The target is a protein with a dinitrogenase iron-molybdenum cofactor biosynthesis-like domain.

Target sequence: MKICITSRGTDLFSQCDPRFGRCPYFVIVDHDSMSFEALENPGPLAEGGAGIKAAQALTALNVDVLLTGNMGPNASSVLDAAGIKVYTGIEGTVEDTVSQYRKGQLDLIGDATTSTQHKINSGSKPELSGPKCNKRQ

Starting nanobody, numbered sequentially along the chain: EVQLVESGGGVVQPGGSLRLSCAASGFTSSTYAYAWYRQAAGIERELIASISNDGYMNYVDSVKGRFTISRDNSENTMYLQMNSLRAEDTGLYYCARHDSSGVGRLYWGQGTLVTVSS

Modelled complex:
């Protein structure tokens, strides 16, 4: 199983980045071995639609799961169509986010049991809600 | 072959200090990150401090403000300065390193024992 984490740096000890479209790197982790590879996100280079650009690039990488902080509805639709499960609520390092995923501590996008309703703030402000990628300095 | 060798463990009284070292040899990558893990008896190994390739430092809450991770790239050595030691800090401390060029893999040292007791 391949897990993608949005990251500020290139390794498992890098700080995660809650911004899906604007993070500088995707860190792709093999869940079983914890081997990993870092790839540049093309989203930051986009004049608009950074989230769509990032989602399109991610669909080419054969990942099963994305761990991130926020996600606009258009990017979410692209990833859903590709069969990629998206979890939010990441914080700490890349490795911390994998641990949070294993413990069921992240929120699956589109899961009725993780929020009061699926459509509470759909599409209103993907980047304004400020996801919680808190550092542990 | 690659190798990580920890040193600096020992017996210390509560409130005391220790400095752990981790010497790396045989690694050829210029891009790498380090961590310290701790394993107490009957508990799973836990990540306690890390420094990423780009210098981001992270600590678990139980050691924040007391422990400091650092590295000396010219000597291929990482350090953990441990101050204000407590009995619950007793355990086996492992150095870990991974290189981030290409496919990353985690390497482990053999561990160094820290005992905090009066």
């Amino acid at each position: 199983m391949k897990i993608c984490i949005t990251s500020r740096g290139t390794d498992l000890f890098s700080q995660c980045d809650p911004r899906f479209g604007r993070c500088p790197y995707f860190v792709i982790v093999d869940h079983d071995s914890m081997s990993f590879e870092a790839l540049e996100n093309p989203g930051p280079l986009a004049e608009g639609g950074a989230g769509i650009k990032a989602a399109q690039a991610l669909t080419a990488l054969n990942v099963d799961v994305l761990l991130t902080g926020n996600m606009g509805p258009n990017a979410s639709s692209v990833l859903d169509a590709a069969g990629i499960k998206v979890y939010t609520g990441i914080e700490g390092t890349v490795e911390d986010t994998v641990s949070q995923y294993r413990k069921g501590q992240l929120d699956l996008i589109g899961d009725a049991t993780t929020s009061t309703q699926h459509k509470i703030n759909s599409g209103s402000k993907p980047e304004l809600s400020g996801p919680k990628c808190n550092k542990r300095q | 072959e690659v190798q990580l060798v920890e040193s600096g463990g020992g017996v210390v009284q509560p409130g005391g200090s220790l400095r752990l070292s981790c010497a790396a040899s045989g690694f050829t990558s210029s891009t790498y990150a380090y961590a310290w893990y701790r394993q107490a008896a009957g508990i799973e190994r836990e990540l306690i401090a890390s420094i990423s390739n780009d210098g981001y430092m992270n600590y678990v809450d139980s050691v924040k403000g007391r422990f400091t991770i650092s590295r000396d790239n010219s000597e291929n050595t990482m350090y953990l300065q441990m101050n204000s030691l407590r009995a619950e800090d007793t355990g086996l401390y492992y150095c870990a390193r991974h290189d981030s060029s290409g496919v990353g893999r985690l390497y482990w040292g053999q561990g160094t024992l820290v005992t905090v007791s009066s």

Nothing here is measured: every structure and every effect on binding is a computed prediction.

## Mutant 1: position 50

Problem: Which way does binding move with methionine in place of the binder's Ser50?

Solution: Sharply downward, by prediction. Ser50, in CDR2, rests against target Phe13, and with methionine the model finds no reliable binding pose. The long side chain probably needs more room than the aromatic ring leaves it. The starting sequence remains the working design.

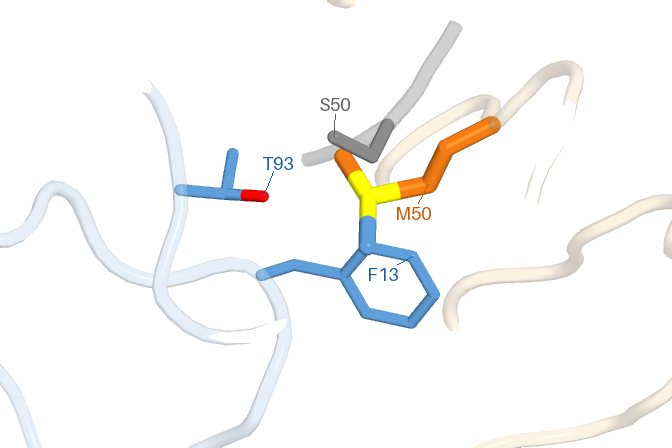
Methionine (orange) in place of Ser50 (gray), with target Phe13 and Thr93 in blue. Each close-up shows one of several predicted models, with close polar atoms joined by dashes; the discussion ignores those that don't recur across predictions.

## Mutant 2: position 102

Problem: With phenylalanine in place of Gly102, where does the binder stand relative to the working design?

Solution: About level in predicted binding. This CDR3 glycine only grazes target Phe36 and Glu37. Phenylalanine makes a backbone-to-backbone hydrogen bond with target Ala38, and binder Val103 settles against target Glu37, but binder Ser100 loses its packing on target Phe36. Gains and losses may cancel, and Gly102 stays.

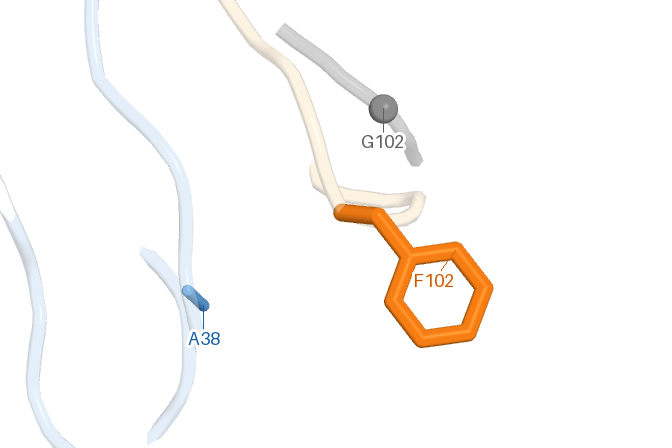
Phenylalanine in place of Gly102, with target Ala38.

## Mutant 3: positions 56 and 105

Problem: In brief, what follows from giving the binder proline in place of Tyr56 and alanine in place of Arg105?

Solution: Greatly reduced predicted binding. Tyr56 in CDR2 lies against target Ser14, Gln15 and Thr93, while Arg105 in CDR3 just brushes target Phe36. The mutant has no dependable pose. Proline removes the aromatic ring and restricts the backbone, a plausible cause, though the two effects cannot be separated. Neither substitution is kept.

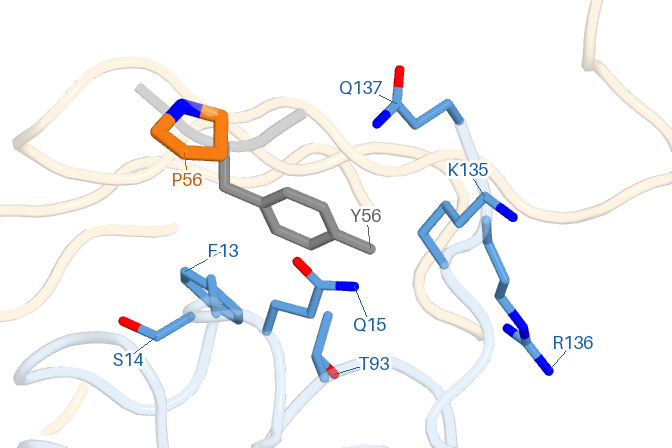
Proline in place of Tyr56, laid onto the earlier design's pose, with target residues including Ser14, Gln15 and Thr93.

## Mutant 4: position 51

Problem: Will the target be bound less tightly with tryptophan in place of the binder's Ile51?

Solution: No, more tightly, the model predicts. Ile51 in CDR2 has no steady contact, and tryptophan hardly reaches target Phe13. Elsewhere, binder Tyr37 gains packing on target Phe13 and Glu95, and binder Leu106 on target Leu12, while binder His98 and Ser100 lose theirs on target Leu12 and Phe36, respectively. The benefit may be indirect, through a shift in how the binder sits. Trp51 joins the working design.

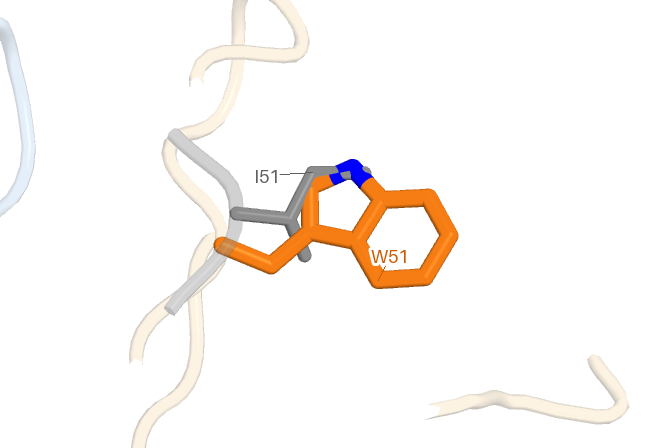
Tryptophan in place of Ile51, with no target residue near enough to draw.

## Mutant 5: positions 52 and 58

Problem: Does the binder hold more strongly with aspartate in place of Ser52 and histidine in place of Asn58?

Solution: No, predicted binding gets far weaker. In CDR2, Ser52 touches target Phe13, while Asn58 meets target Thr93 and hydrogen-bonds to target Asp96. The mutant cannot be placed with confidence. A negative charge beside the target's Phe13 and acidic Asp11 could be costly, as could disturbing the asparagine's bond. Both substitutions are dropped.

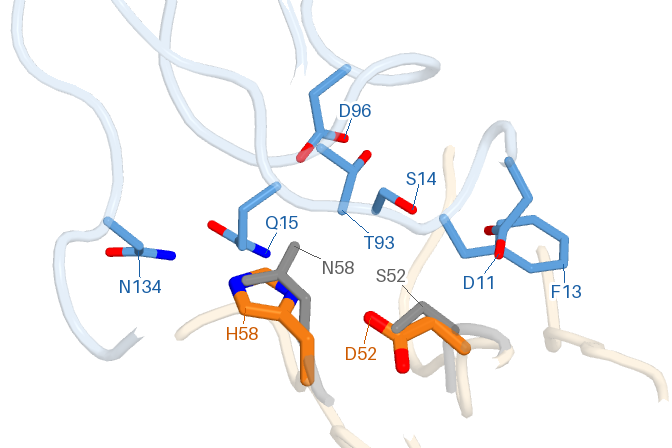
Aspartate in place of Ser52 and histidine in place of Asn58, with target residues including Asp11, Phe13, Thr93 and Asp96.

## Mutant 6: position 33

Problem: How would you describe the impact of glycine in place of the binder's Ala33?

Solution: Positive for binding, the model suggests. Either residue at this CDR1 position only skims target Asp11 and Phe13. Binder His98 gains a hydrogen bond to target Asp11, while binder Tyr37 loses its packing on target Phe13. Removing the methyl group may give neighbouring residues room to adjust. Gly33 is carried forward.

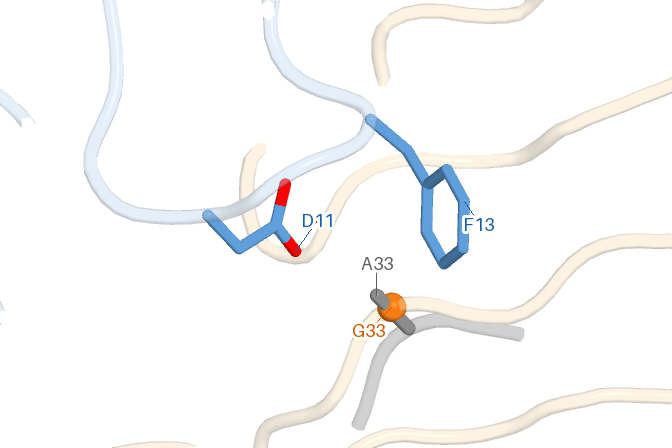
Glycine in place of Ala33, with target Asp11 and Phe13.

## Mutant 7: position 56

Problem: In which direction does arginine in place of the binder's Tyr56 move binding?

Solution: Downward: predicted binding deteriorates. Tyrosine lies against target Ser14 and Gln15, whereas arginine finds no lasting partner. A flexible, charged chain seems a poor replacement for a flat ring on this uncharged polar patch. Tyr56 stays.

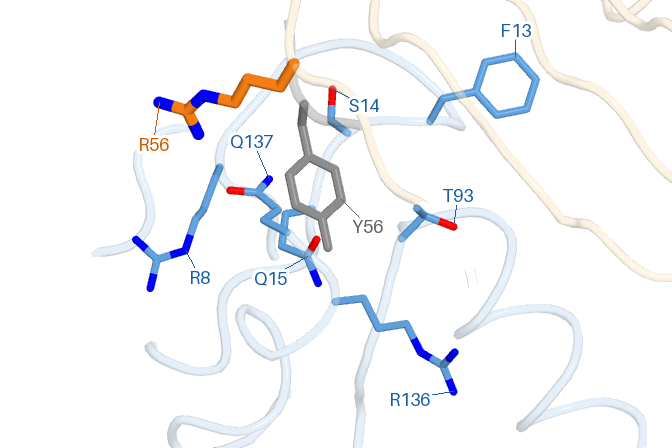
Arginine in place of Tyr56, with target residues including Ser14 and Gln15.

## Mutant 8: position 106

Problem: Where does phenylalanine in place of Leu106 put the binder relative to the working design?

Solution: Behind it in predicted binding. Both side chains at this CDR3 position contact target Leu12 and Phe13, but binder Tyr37 loses its packing on target Glu95. The contacts explain little, though a rigid ring may fit this hydrophobic patch less comfortably than leucine does. Leu106 is retained.

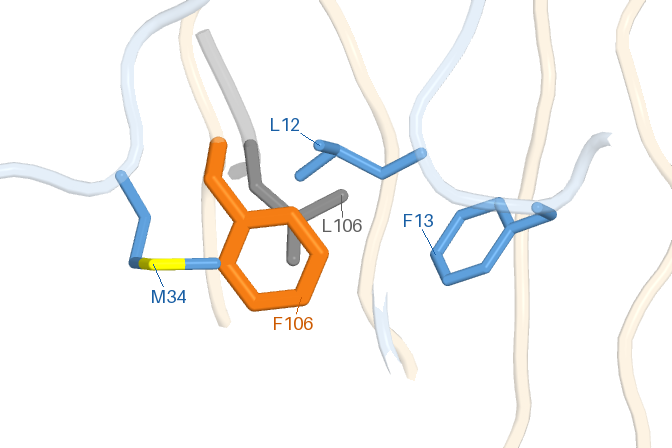
Phenylalanine in place of Leu106, with target Leu12, Phe13 and Met34.

## Mutant 9: positions 50 and 53

Problem: How would you sum up a binder with isoleucine in place of Ser50 and threonine in place of Asn53?

Solution: Much reduced binding is predicted. Ser50 sits against target Phe13, while Asn53, also in CDR2, hydrogen-bonds to target Thr10 and makes a backbone hydrogen bond with target Asp11. No convincing pose emerges for the mutant. Crowding at position 50 would echo the methionine result, but threonine may contribute too. Neither is kept.

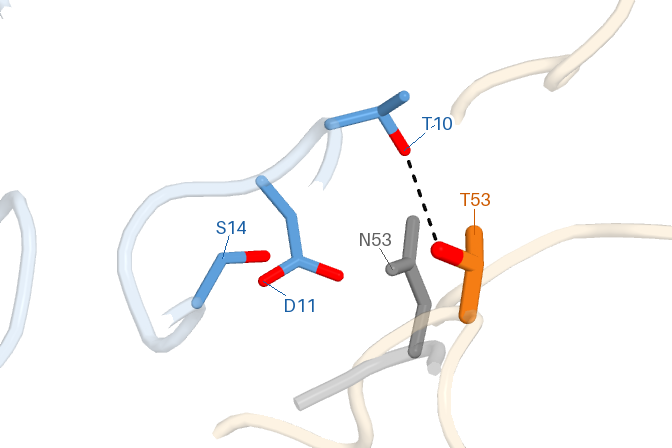
Threonine in place of Asn53, with target Thr10, Asp11 and Ser14.

## Mutant 10: positions 59 and 104

Problem: Will the binder hold less tightly with glutamate in place of Tyr59 and isoleucine in place of Gly104?

Solution: Yes, less tightly, as modelled. Position 59 in CDR2 has no steady contact either way. In CDR3, isoleucine keeps glycine's backbone-to-backbone hydrogen bond with target Phe36 and adds packing there. The contacts do not explain the decline; backbone strain or the new charge might. The working design is unchanged.

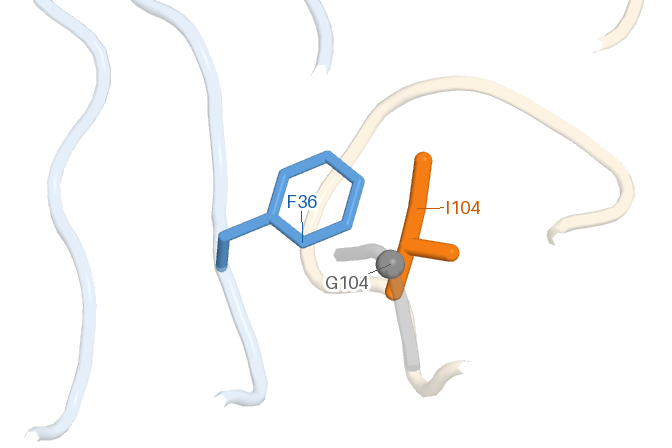
Isoleucine in place of Gly104, with target Phe36.

## Mutant 11: position 33

Problem: Does lysine in place of the binder's Gly33 strengthen binding?

Solution: No, binding is expected to get far weaker. Glycine sits just within reach of target Asp11 and Phe13, and lysine leaves no trustworthy pose. A salt bridge to that aspartate might look attractive, but glycine beating both alanine and lysine suggests that space matters more. Gly33 stays.

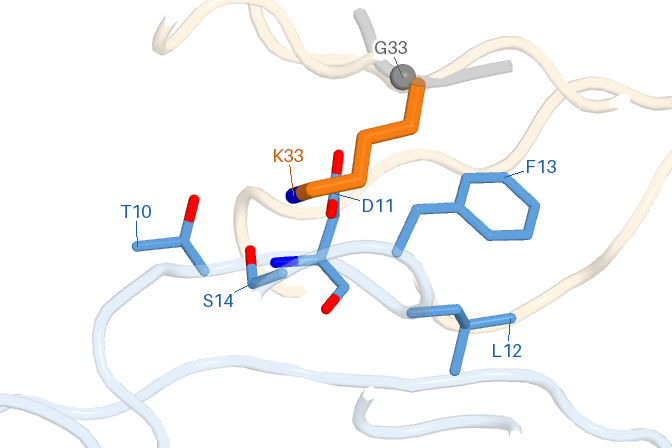
Lysine in place of Gly33, laid onto the earlier design's pose, with target residues Thr10 through Ser14.

## Mutant 12: positions 50 and 59

Problem: What is the impact on the binder of valine in place of Ser50 and glutamine in place of Tyr59?

Solution: Negative for predicted binding. Valine keeps the contact with target Phe13 and reaches target Thr93, which binder Asn58 stops packing against. Position 59 still has no steady partner. Another larger residue at position 50 accompanies a decline, although glutamine could share the responsibility. Both are set aside.

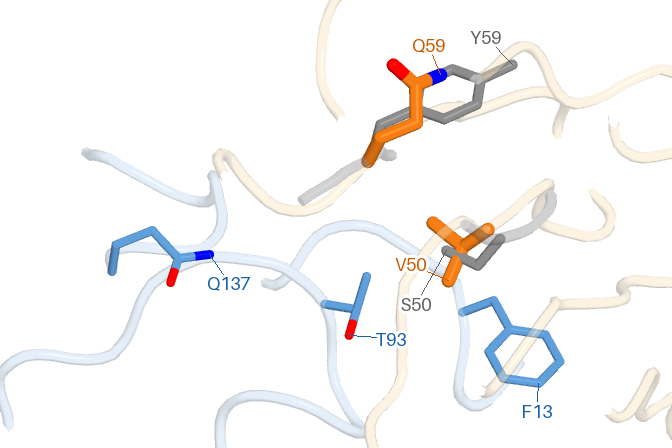
Valine in place of Ser50 and glutamine in place of Tyr59, with target Phe13, Thr93 and Gln137.

## Mutant 13: position 98

Problem: Which way does binding shift with tyrosine in place of the binder's His98?

Solution: Neither way to speak of, by prediction. This CDR3 histidine hydrogen-bonds to target Asp11 and packs against it and target Phe36. Tyrosine instead lies against target Leu12, Phe13 and Phe36, while binder Tyr37 loses its packing on target Glu95. Extra hydrophobic contact may offset the lost bond. The working design keeps His98.

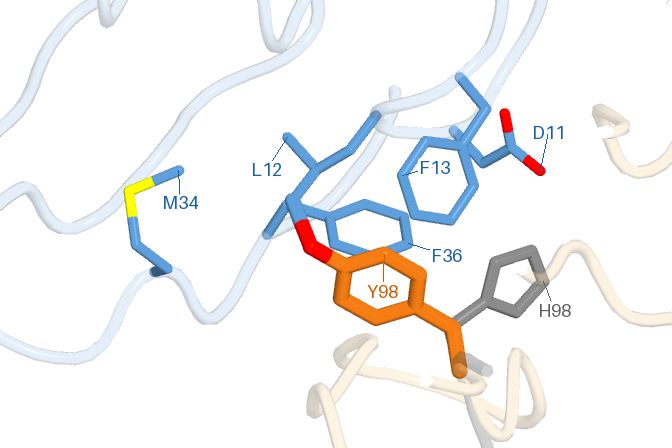
Tyrosine in place of His98, with target Asp11, Leu12, Phe13, Met34 and Phe36.

## Mutant 14: position 53

Problem: Where does a binder with tryptophan in place of Asn53 stand against the working design?

Solution: Behind it in computed binding. Tryptophan preserves the packing and backbone hydrogen bond with target Asp11, but merely leans on target Thr10, where asparagine forms a hydrogen bond. New packing between binder Arg105 and target Ser35 apparently does not compensate. This polar loop seems to suit a compact polar partner, and Asn53 stays.

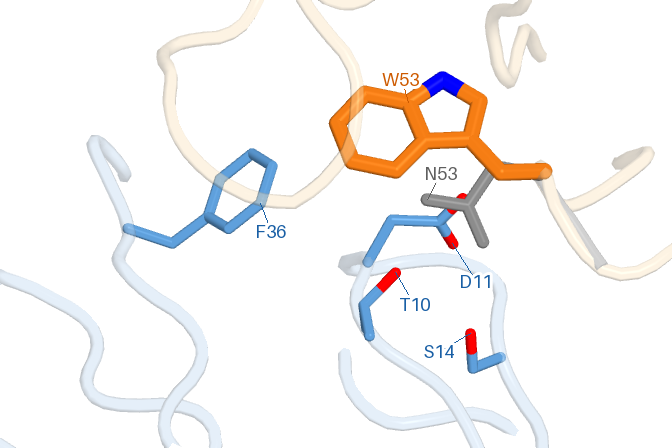
Tryptophan in place of Asn53, with target Thr10, Asp11, Ser14 and Phe36.

## Mutant 15: positions 57 and 103

Problem: In short, what happens with aspartate in place of both Met57 and Val103 in the binder?

Solution: Predicted binding is greatly reduced. Position 57 in CDR2 goes from no steady contact to grazing target Arg136. Position 103 in CDR3 stays peripheral, brushing target Ser35 and Phe36 instead of Phe36 and Glu37. Binder Tyr56, however, comes away from target Ser14 and Gln15. That loss may matter, as may added negative charge near an already acidic surface. Neither aspartate can be singled out, and neither is kept.

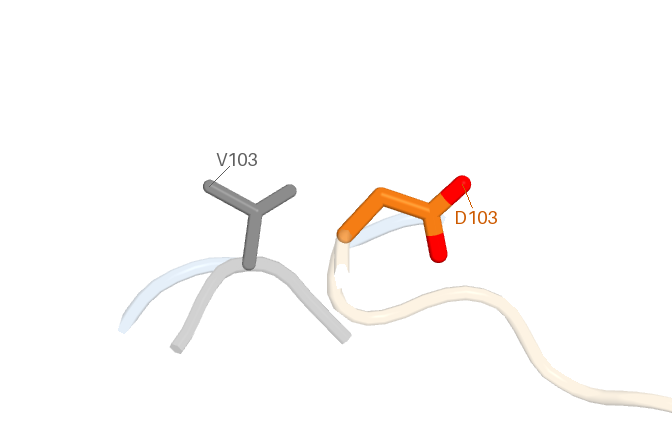
Aspartate in place of Val103, with the old binder laid onto the new pose and no target residue near enough to draw.

## Mutant 16: positions 56 and 98

Problem: Will the binder grip less tightly with serine in place of Tyr56 and tyrosine in place of His98?

Solution: Yes, less tightly, the model predicts. Serine gives up the contacts with target Ser14 and Gln15. Binder Tyr98 touches target Asp11, Phe13 and Phe36, and both it and binder Ser52 hydrogen-bond to that aspartate. Since Tyr98 alone is about neutral, losing the ring at position 56 is the likelier cause. Both substitutions are dropped.

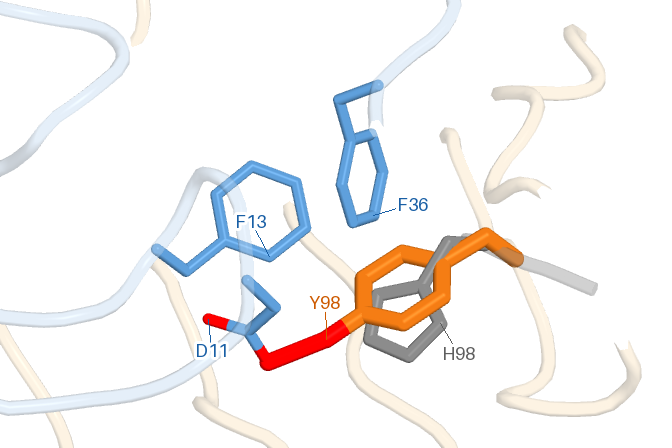
Tyrosine in place of His98, with target Asp11, Phe13 and Phe36.

## Mutant 17: positions 58 and 98

Problem: Does the binder hold more strongly with serine in place of Asn58 and isoleucine in place of His98?

Solution: Yes, predicted binding strengthens. Position 58 trades packing on target Thr93 for a hydrogen bond to target Arg136. Isoleucine loses histidine's hydrogen bond but packs against target Asp11, Phe13 and Phe36, and binder Val103 gains contact with target Ser35. A hydrophobic side chain plausibly suits those aromatic rings, though neither substitution is tested alone. Both are kept.

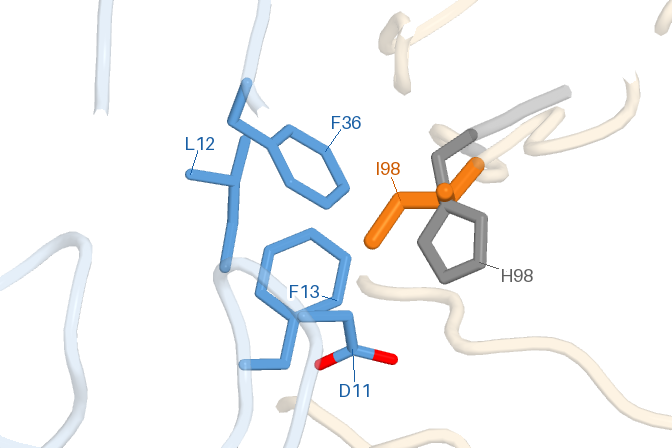
Isoleucine in place of His98, with target Asp11, Leu12, Phe13 and Phe36.

## The resulting design

Mutant 17 is the best of the series, carrying Gly33, Trp51, Ser58 and Ile98. Its predicted binding ranks far above the starting design's, and its interface is modelled with moderate confidence.

Final sequence: EVQLVESGGGVVQPGGSLRLSCAASGFTSSTYGYAWYRQAAGIERELIASWSNDGYMSYVDSVKGRFTISRDNSENTMYLQMNSLRAEDTGLYYCARIDSSGVGRLYWGQGTLVTVSS

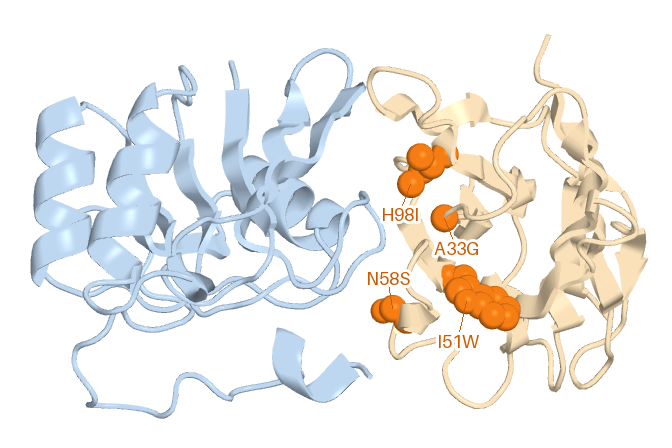
The final complex, with the target in pale blue, the binder in pale orange and side chains that differ from the start as orange spheres.

## What this target wants

The predictions favor a binder that surrounds target Phe13 without crowding it. Binder Ala35, Tyr37, Ser50, Ser52, Ile98 and Leu106 all meet that ring. Small residues fare best at positions 33 and 50, leucine beats phenylalanine at 106, and tryptophan at 51 seems to help indirectly. Position 98 accepts histidine or tyrosine, with isoleucine doing better when paired with Ser58.

Around this centre, the favored design lays the Tyr56 ring on target Ser14 and Gln15. Its hydrogen bonds link binder Asn53 to target Thr10 and Asp11, binder Tyr37 to target Glu95, binder Ser58 to target Arg136, and the backbone of binder Gly104 to that of target Phe36.

The predictions argue against bulk at binder positions 33, 50 and 53, and against giving up the ring at 56. Added acidic residues also look risky, although each appears only alongside another substitution.